# Fitting an antibody to CutA

How do you grip a protein surface where oily side chains sit among charged ones? Covering the oily parts releases water, which is favorable, but burying a charge is costly unless it finds a new partner. That is the problem posed by this site on the divalent-cation tolerance protein CutA from Saprospiraceae, and our binder is an antibody Fv. Nothing here is measured: structures and binding effects alike are computational predictions.

The target sequence: MKNKIILFYVPCDLKKTAQNLAKKTLHAKLAACAQIFPVQSLYLWDNKVTDTSEFVLILKTLKSKVKPLKKLLESIHPYETPAILTTVMDVNKAYYQWMMESLESE

The starting antibody: VH: QVQLVESGGGLVQPGRSLRLSCAASGFYLGFFNMHWVRQVPGKGLEWVSGIDRDEGTTVYADFVKGRFTIARDNAKNSLFLQMNSLRAEDTALYYCAKQSMLPPGRFTFIGVWGQGTTVTVSS VL: AIQMTQSPSSLSASVGDRVTITCRTSQTISSNLNWYQQKPGKAPKLLIYDASHLQSGVPSRFSGSGYGTDFTLTISSLQPEDFATYFCQQLEGLTLAFGQGTKVEIK

Co-folded model of the target and the binder:
């Protein structure tokens, strides 16, 4: 058995948005922890490279929580089409056990 | 499924009060800027009031300032409009409206409307 | 509060006609102007955001343009289902303003 978790990458418009989403997902026991950092987002708009500030919300969770976490995020994210990216991550055994206790025990 | 359902409309005499409710389902109302918008049948849309998703800051159109109060109750997933000192010109269909935006947060619009509740102010 | 004036207030046109509706604002705005379509008995539906960008699922016969104080919605070839009232709307932060509407009638 490999110790694997799911990492969510969720861009948000404001730091406060990312904080509020983090709080809701943690209280719902759908994520074990959250990290927030500022980014510069670049994209094409009217054939011009445009930039803006965003904040990325990182959530760490288990495979069993992926579907309900996506659903919750879609119900609270202010974007009509939010990017909700996921990837599988290998993790050290002790941290995996801590996440299991945090999310699966109840 | 995202849905807004207004209630509390009816016939009321000038000078009286009425409280409109809007129940949200399929999303958590307190995470979105929310609005009341009204429309006299066959006429244009008129913004009434809005409430902010972050601090709960409220804003009002000039014509209703001082008479109407927007509020929300996140536990009930509901938005309210308290309407006092009603006048004949307040007669309209009142919509509850959810504000949405597109990544990266620059472009915003009203993405979801309810079906409205009718308020008639008449002697 | 920003005032928004649409022109014309109503029009009649035949299927296949090119229809143009204008929206003038009382002060310069960025291209944060939206257009909505409303059919009788229905809530408004977003067509165009940020002056010129089509919402998903909106037919390509609809287009928008403009900047500053003068904005335009165009229907390149009017279809029977385009009978409706059209509203421009500015939304910035928590404040909204709507134009008075333009009713499009199909002959």
């Amino acid at each position: 058995m490999k110790n694997k978790i799911i990492l969510f990458y969720v861009p948000c418009d404001l730091k406060k948005t990312a904080q509020n989403l983090a709080k809701k997902t943690l209280h719902a026991k759908l994520a074990a922890c959250a990290q927030i950092f500022p980014v510069q987002s670049l994209y094409l708009w009217d054939n011009k490279v445009t930039d803006t500030s965003e904040f990325v919300l990182i959530l760490k969770t288990l495979k069993s929580k992926v579907k309900p976490l996506k659903k919750l995020l879609e119900s609270i994210h202010p974007y009509e089409t939010p990017a909700i990216l996921t990837t599988v991550m290998d993790v050290n055994k002790a941290y995996y056990q801590w996440m299991m206790e945090s999310l699966e025990s109840e | 499924q995202v849905q807004l359902v207004e209630s509390g409309g009816g016939l009321v005499q000038p000078g009286r009060s009425l409280r409109l409710s809007c129940a949200a389902s399929g999303f958590y109302l307190g995470f979105f800027n929310m609005h009341w918008v009204r429309q006299v049948p066959g006429k244009g849309l008129e913004w009434v009031s809005g409430i902010d998703r972050d601090e709960g800051t409220t804003v009002y159109a000039d014509f209703v300032k001082g008479r109407f109060t927007i509020a929300r109750d996140n536990a009930k997933n509901s938005l309210f409009l308290q309407m006092n000192s009603l006048r004949a010109e307040d007669t309209a269909l009142y919509y509850c409206a959810k504000q949405s935006m597109l990544p990266p947060g620059r472009f915003t619009f009203i993405g979801v409307w309810g079906q409205g509740t009718t308020v008639t102010v008449s002697s | 509060a920003i005032q928004m004036t649409q022109s014309p207030s109503s029009l009649s046109a035949s299927v296949g006609d090119r229809v143009t509706i204008t929206c003038r604002t009382s002060q310069t705005i960025s291209s944060n102007l939206n257009w909505y379509q409303q059919k009788p008995g229905k809530a408004p539906k977003l067509l165009i955001y940020d002056a010129s960008h089509l919402q998903s699922g909106v037919p390509s016969r609809f287009s928008g343009s403009g900047y500053g104080t003068d904005f335009t919605l165009t229907i390149s070839s009017l279809q029977p289902e385009d009978f409706a009232t059209y509203f421009c709307q500015q939304l910035e932060g928590l404040t909204l303003a709507f134009g008075q509407g333009t009713k499009v009638e199909i002959k």

Numbering runs sequentially along each chain, not by an antibody scheme. Antibody residues are marked heavy or light, and all others belong to CutA. Each trial makes one swap in the reference, the best design so far.

1. Heavy Met101, in CDR-H3, lies against CutA's Asp13, Pro78 and Tyr79, and forms backbone hydrogen bonds with Pro78 and Glu80. Does heavy M101F make the antibody stick better? No, predicted binding is far worse. The phenylalanine keeps the backbone bonds and its contacts with Pro78 and Tyr79, but loses Asp13. A flexible methionine may fit this spot in a way that a rigid ring cannot.

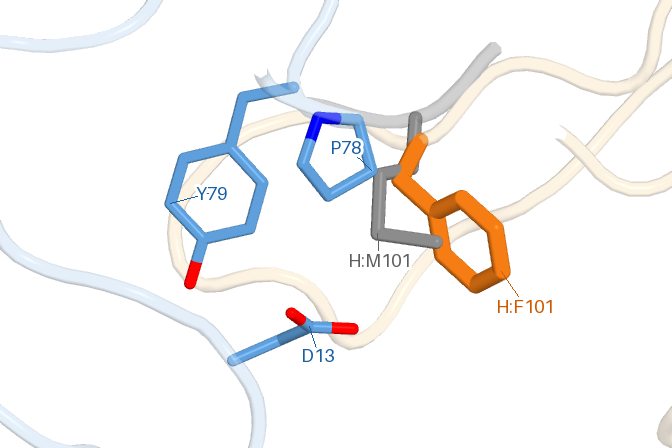
Heavy M101F beside CutA's Asp13, Pro78 and Tyr79, with the old side chain gray, the new one orange and target residues blue. In every panel, a dashed line is a polar contact in that particular model; the text goes by what most predictions agree on, which may be fewer bonds.

2. Heavy Phe27, in CDR-H1, rests on Ser75 in a CutA helix. Would heavy F27E bind better or worse than the reference? Far worse, the prediction says. The glutamate cannot be placed with confidence, so any explanation is tentative. The ring may support the shape of its own loop, a job poorly suited to a charged side chain.

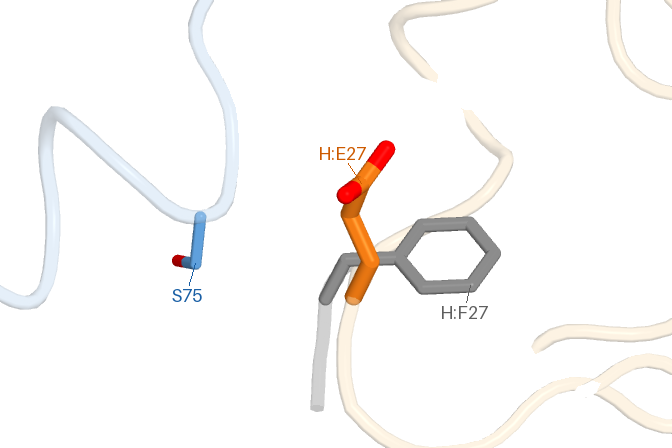
Heavy F27E, shown with CutA's Ser75.

3. Next door, heavy Tyr28 covers Lys24, Leu72, Ser75 and Ile76, and its backbone hydrogen-bonds to that of Ser75. Does heavy Y28E bind more tightly? No, modelled binding is essentially unchanged, and the tyrosine stays. Glutamate keeps the backbone bond and the Ile76 contact while forming a salt bridge with Lys24. Elsewhere, heavy Asp54 gains a hydrogen bond to Asn20, and heavy Lys98 pairs with Glu80. These polar gains may offset the lost packing.

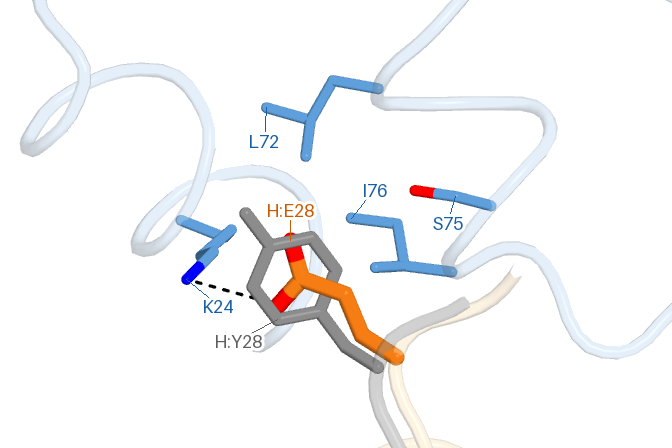
Heavy Y28E among CutA's Lys24, Leu72, Ser75 and Ile76.

4. Heavy Gly26, also in CDR-H1, only grazes Ser75. Does heavy G26D make the association less stable? No, computed stability is about the same, and the reference stands. Aspartate makes just as little contact, while heavy Asp54 gains a hydrogen bond to Asn20 and heavy Leu102 leaves Glu80. The position is probably too peripheral for the charge to matter.

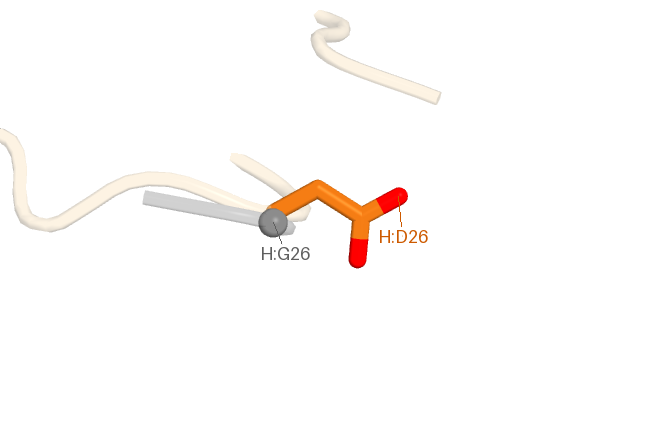
Heavy G26D, with no target residue near enough to draw.

5. Light Gln55, in CDR-L2, has no lasting contact with CutA. What does light Q55Y do to the strength of the complex? It is predicted to strengthen it, and the swap joins the reference. Tyrosine lies against Glu80 and hydrogen-bonds to it, while heavy Ser100 loses its hydrogen bond to that residue and heavy Leu102 loses its contact. The ring seems to supply enough reach to bring a hydroxyl to the carboxylate, making the trade worthwhile.

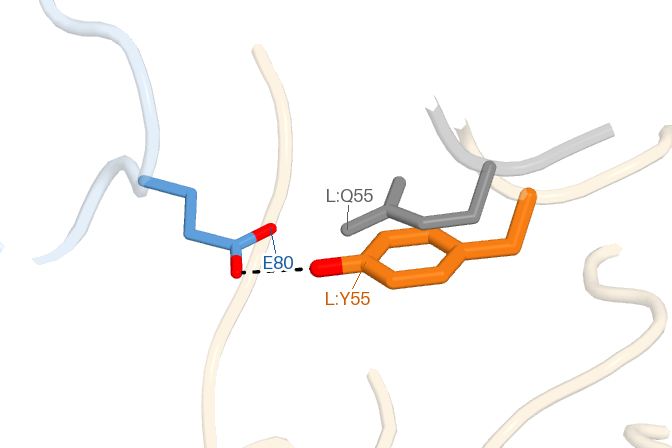
Light Q55Y beside CutA's Glu80.

6. Heavy Phe32, in CDR-H1, spans Ser75, Ile76, His77 and Pro78, where a CutA helix runs into a loop. Does heavy F32A improve the antibody's hold? No, it makes predicted binding worse. Alanine has no steady contact here, and heavy Pro104 loses its backbone hydrogen bond to Tyr79, although heavy Leu102 returns to Glu80. A methyl group is probably too small to cover this stretch.

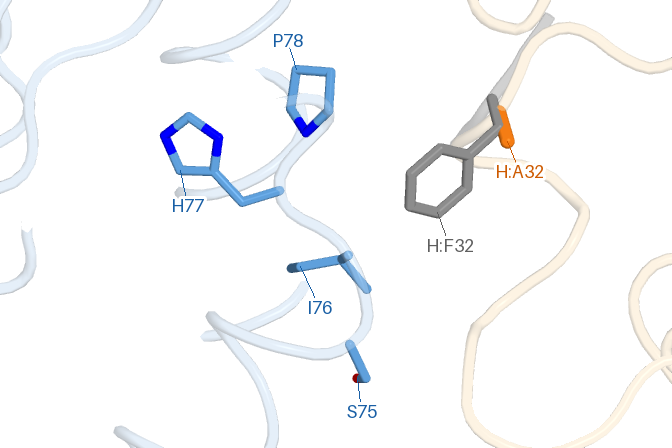
Heavy F32A with CutA's Ser75, Ile76, His77 and Pro78.

7. Light His53, in CDR-L2, leans on Trp45 and hydrogen-bonds to Asp46. Would light H53Y bind better or worse? It is expected to bind worse than the reference. Tyrosine still meets Trp45 but makes no bond to Asp46, and light Asp50 loses both its hydrogen bond and its packing with Trp45. Heavy Leu102 regains Glu80. The larger ring may disturb a polar arrangement that accommodates histidine.

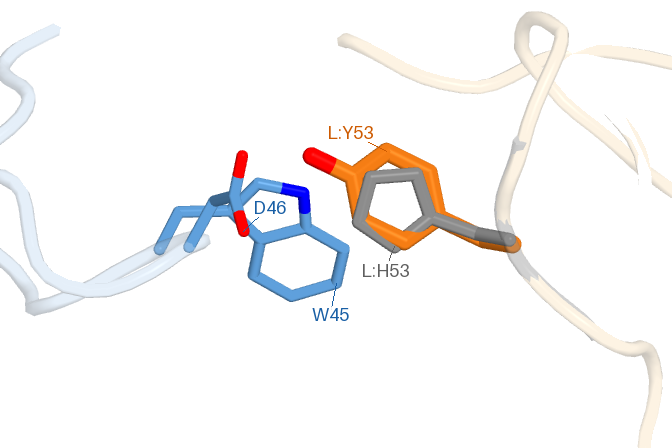
Light H53Y next to CutA's Trp45 and Asp46.

8. Heavy Arg53, in CDR-H2, forms a salt bridge with Asp13 and a hydrogen bond with Thr17. Does heavy R53K bind more tightly? No, computed binding is much weaker. Lysine makes neither bond and merely brushes Thr17. CDR-H3 changes too: heavy Arg106 gains bonds to the backbones of CutA's Asp13 and Ser53, but heavy Met101 stops packing against Pro78, and heavy Pro104 leaves Thr52 and Glu54. Charge alone appears insufficient, perhaps because arginine's broad tip can engage both partners at once.

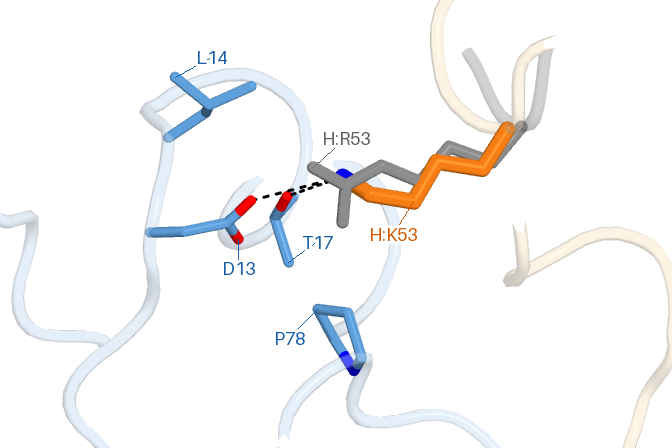
Heavy R53K with CutA's Asp13, Leu14, Thr17 and Pro78.

9. Heavy Pro104, in CDR-H3, sits on the CutA strand residues Tyr43, Thr52 and Glu54, with a backbone hydrogen bond to Tyr79. How does heavy P104F affect the complex? It strengthens it in the prediction, giving a new reference. Phenylalanine keeps the Tyr79 bond and touches Ser41, Tyr43 and Thr52, though light Asp50 lets go of Trp45. The broad ring probably covers the strand surface more fully than proline does.

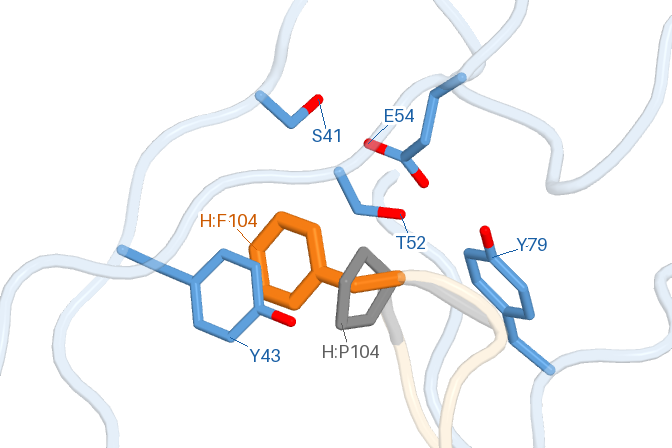
Heavy P104F among CutA's Ser41, Tyr43, Thr52, Glu54 and Tyr79.

10. Heavy Phe104 now contacts Ser41, Tyr43 and Thr52, with its backbone bonded to Tyr79. Does heavy F104N make the antibody stick better? No, modelled binding gets worse. Asparagine retains only Tyr43, while heavy Arg106 picks up Thr52 and heavy Met101 loses its packing against Pro78. Together with the previous trial, this suggests that the position rewards a large nonpolar surface.

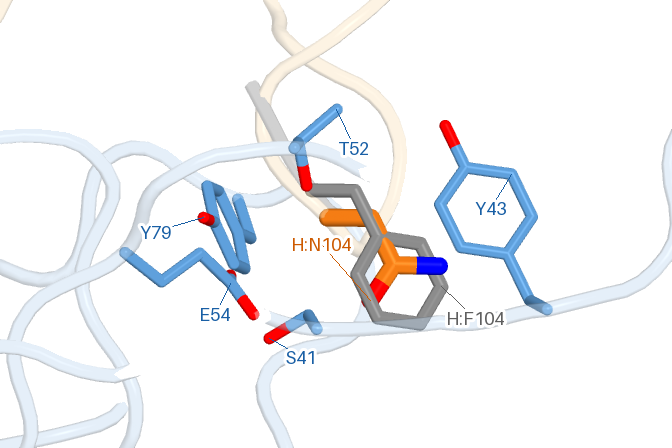
Heavy F104N with CutA's Ser41, Tyr43, Thr52, Glu54 and Tyr79.

11. Back in CDR-H1, heavy Tyr28 still lies across Lys24, Leu72, Ser75 and Ile76. Would heavy Y28T bind better or worse than the reference? Worse, by prediction. Threonine holds only the backbone bond to Ser75 and the contact with Ile76, and heavy Met101 again slips off Pro78. One possible reading is that threonine gives up packing without the salt bridge that glutamate offers in return.

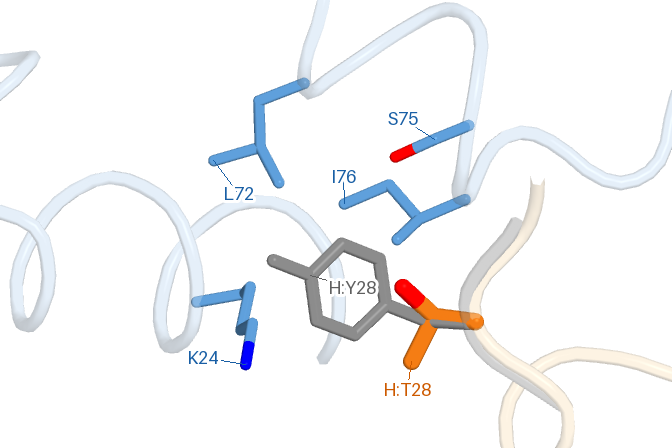
Heavy Y28T beside CutA's Lys24, Leu72, Ser75 and Ile76.

12. With heavy Tyr28 on that same helical patch, does heavy Y28S bind more tightly than the reference? No, binding is predicted to be weaker. Serine keeps the backbone bond to Ser75 and nothing else. As with threonine, a short hydroxyl side chain finds no new partner, although lost contact need not be the whole explanation.

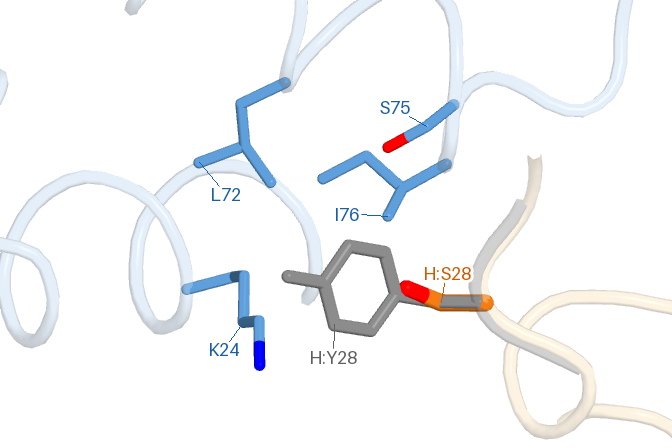
Heavy Y28S with CutA's Lys24, Leu72, Ser75 and Ile76.

13. Heavy Asp54, in CDR-H2, rests against Lys16. Does heavy D54F make the association less stable? No, the computed association becomes more stable, and the swap is carried forward. Phenylalanine touches Leu14 as well as Lys16, and heavy Ser100 gains contact with Glu80. The aspartate has no salt bridge to give up, and a ring likely suits the leucine and the hydrocarbon stem of the lysine.

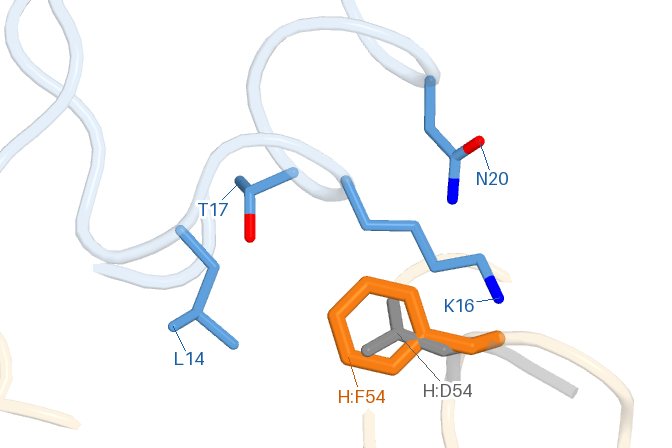
Heavy D54F near CutA's Leu14, Lys16, Thr17 and Asn20.

14. In this reference, heavy Tyr28 again touches Lys24, Leu72, Ser75 and Ile76. What does heavy Y28G do to the strength of the complex? Nothing notable is predicted, so the tyrosine remains. Glycine keeps just the backbone bond to Ser75, while heavy Phe32 loses Ser75 and heavy Arg53 loses Pro78. Lost packing therefore cannot by itself account for the serine and threonine results, and the contacts do not explain why glycine is tolerated.

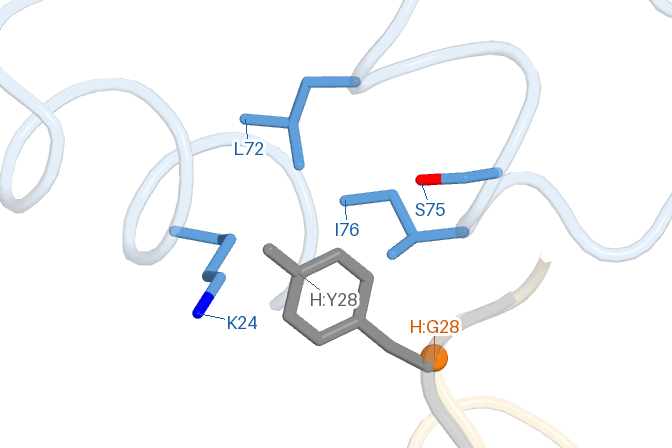
Heavy Y28G among CutA's Lys24, Leu72, Ser75 and Ile76.

15. Heavy Gly26 remains at the rim, scarcely meeting Ser75. Does heavy G26A help the antibody stick? No, predicted binding stays roughly where it is, and the swap is not kept. Alanine, like aspartate, only skims Ser75, which again suggests that these side chains have little to engage.

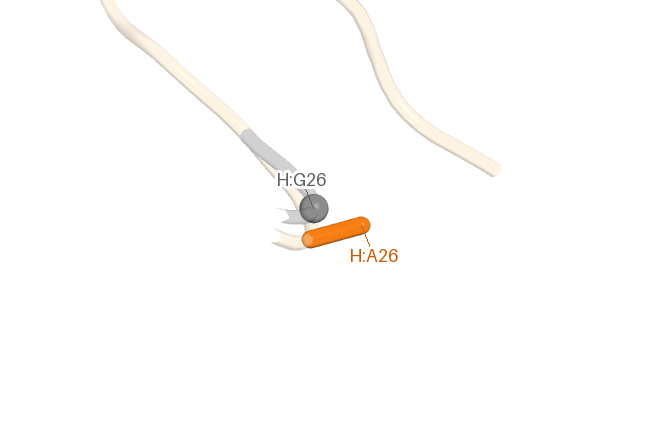
Heavy G26A, with no target residue close enough to show.

The best design combines light Q55Y, heavy P104F and heavy D54F. It is predicted to bind far better than the starting antibody, and its interface is modelled with confidence.

Its sequence: VH: QVQLVESGGGLVQPGRSLRLSCAASGFYLGFFNMHWVRQVPGKGLEWVSGIDRFEGTTVYADFVKGRFTIARDNAKNSLFLQMNSLRAEDTALYYCAKQSMLPFGRFTFIGVWGQGTTVTVSS VL: AIQMTQSPSSLSASVGDRVTITCRTSQTISSNLNWYQQKPGKAPKLLIYDASHLYSGVPSRFSGSGYGTDFTLTISSLQPEDFATYFCQQLEGLTLAFGQGTKVEIK

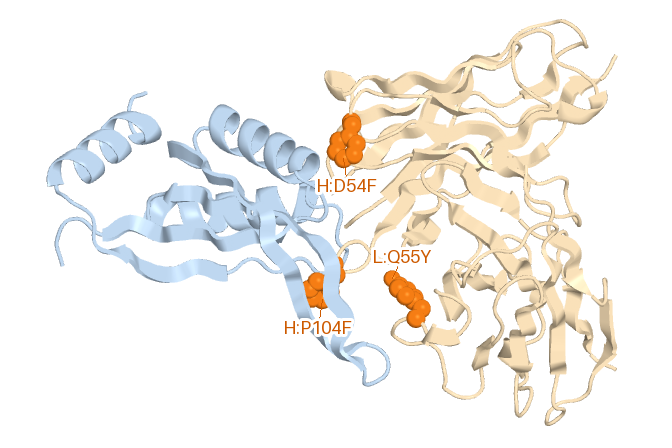
The whole final complex, with CutA pale blue, the antibody pale orange and the side chains that differ from the start as orange spheres.

So what does CutA want from a binder? The predictions favor aromatic rings in particular places: phenylalanine at heavy 104 over the strands around Tyr43, phenylalanine at heavy 54 against Leu14 and Lys16, and tyrosine at light 55, where it can hydrogen-bond to Glu80. They also favor keeping heavy Arg53 for Asp13 and Thr17, flexible heavy Met101 along the Pro78 loop, the ring of heavy Phe32 at the helix end, and compact light His53 beside Trp45. Heavy Phe27 is worth keeping too, possibly for loop shape, since it is not among the final contacts.

Heavy 26 tolerates both swaps tried without a predicted gain. Heavy 28 keeps its backbone bond to Ser75 in every variant and accepts glutamate or glycine, but fares worse with serine or threonine. The predictions argue against shrinking heavy 32 or putting a small polar residue at heavy 104, and strongly against an acid at heavy 27. They also warn against swaps that look mild on paper: tyrosine at light 53 and, above all, lysine at heavy 53 or phenylalanine at heavy 101.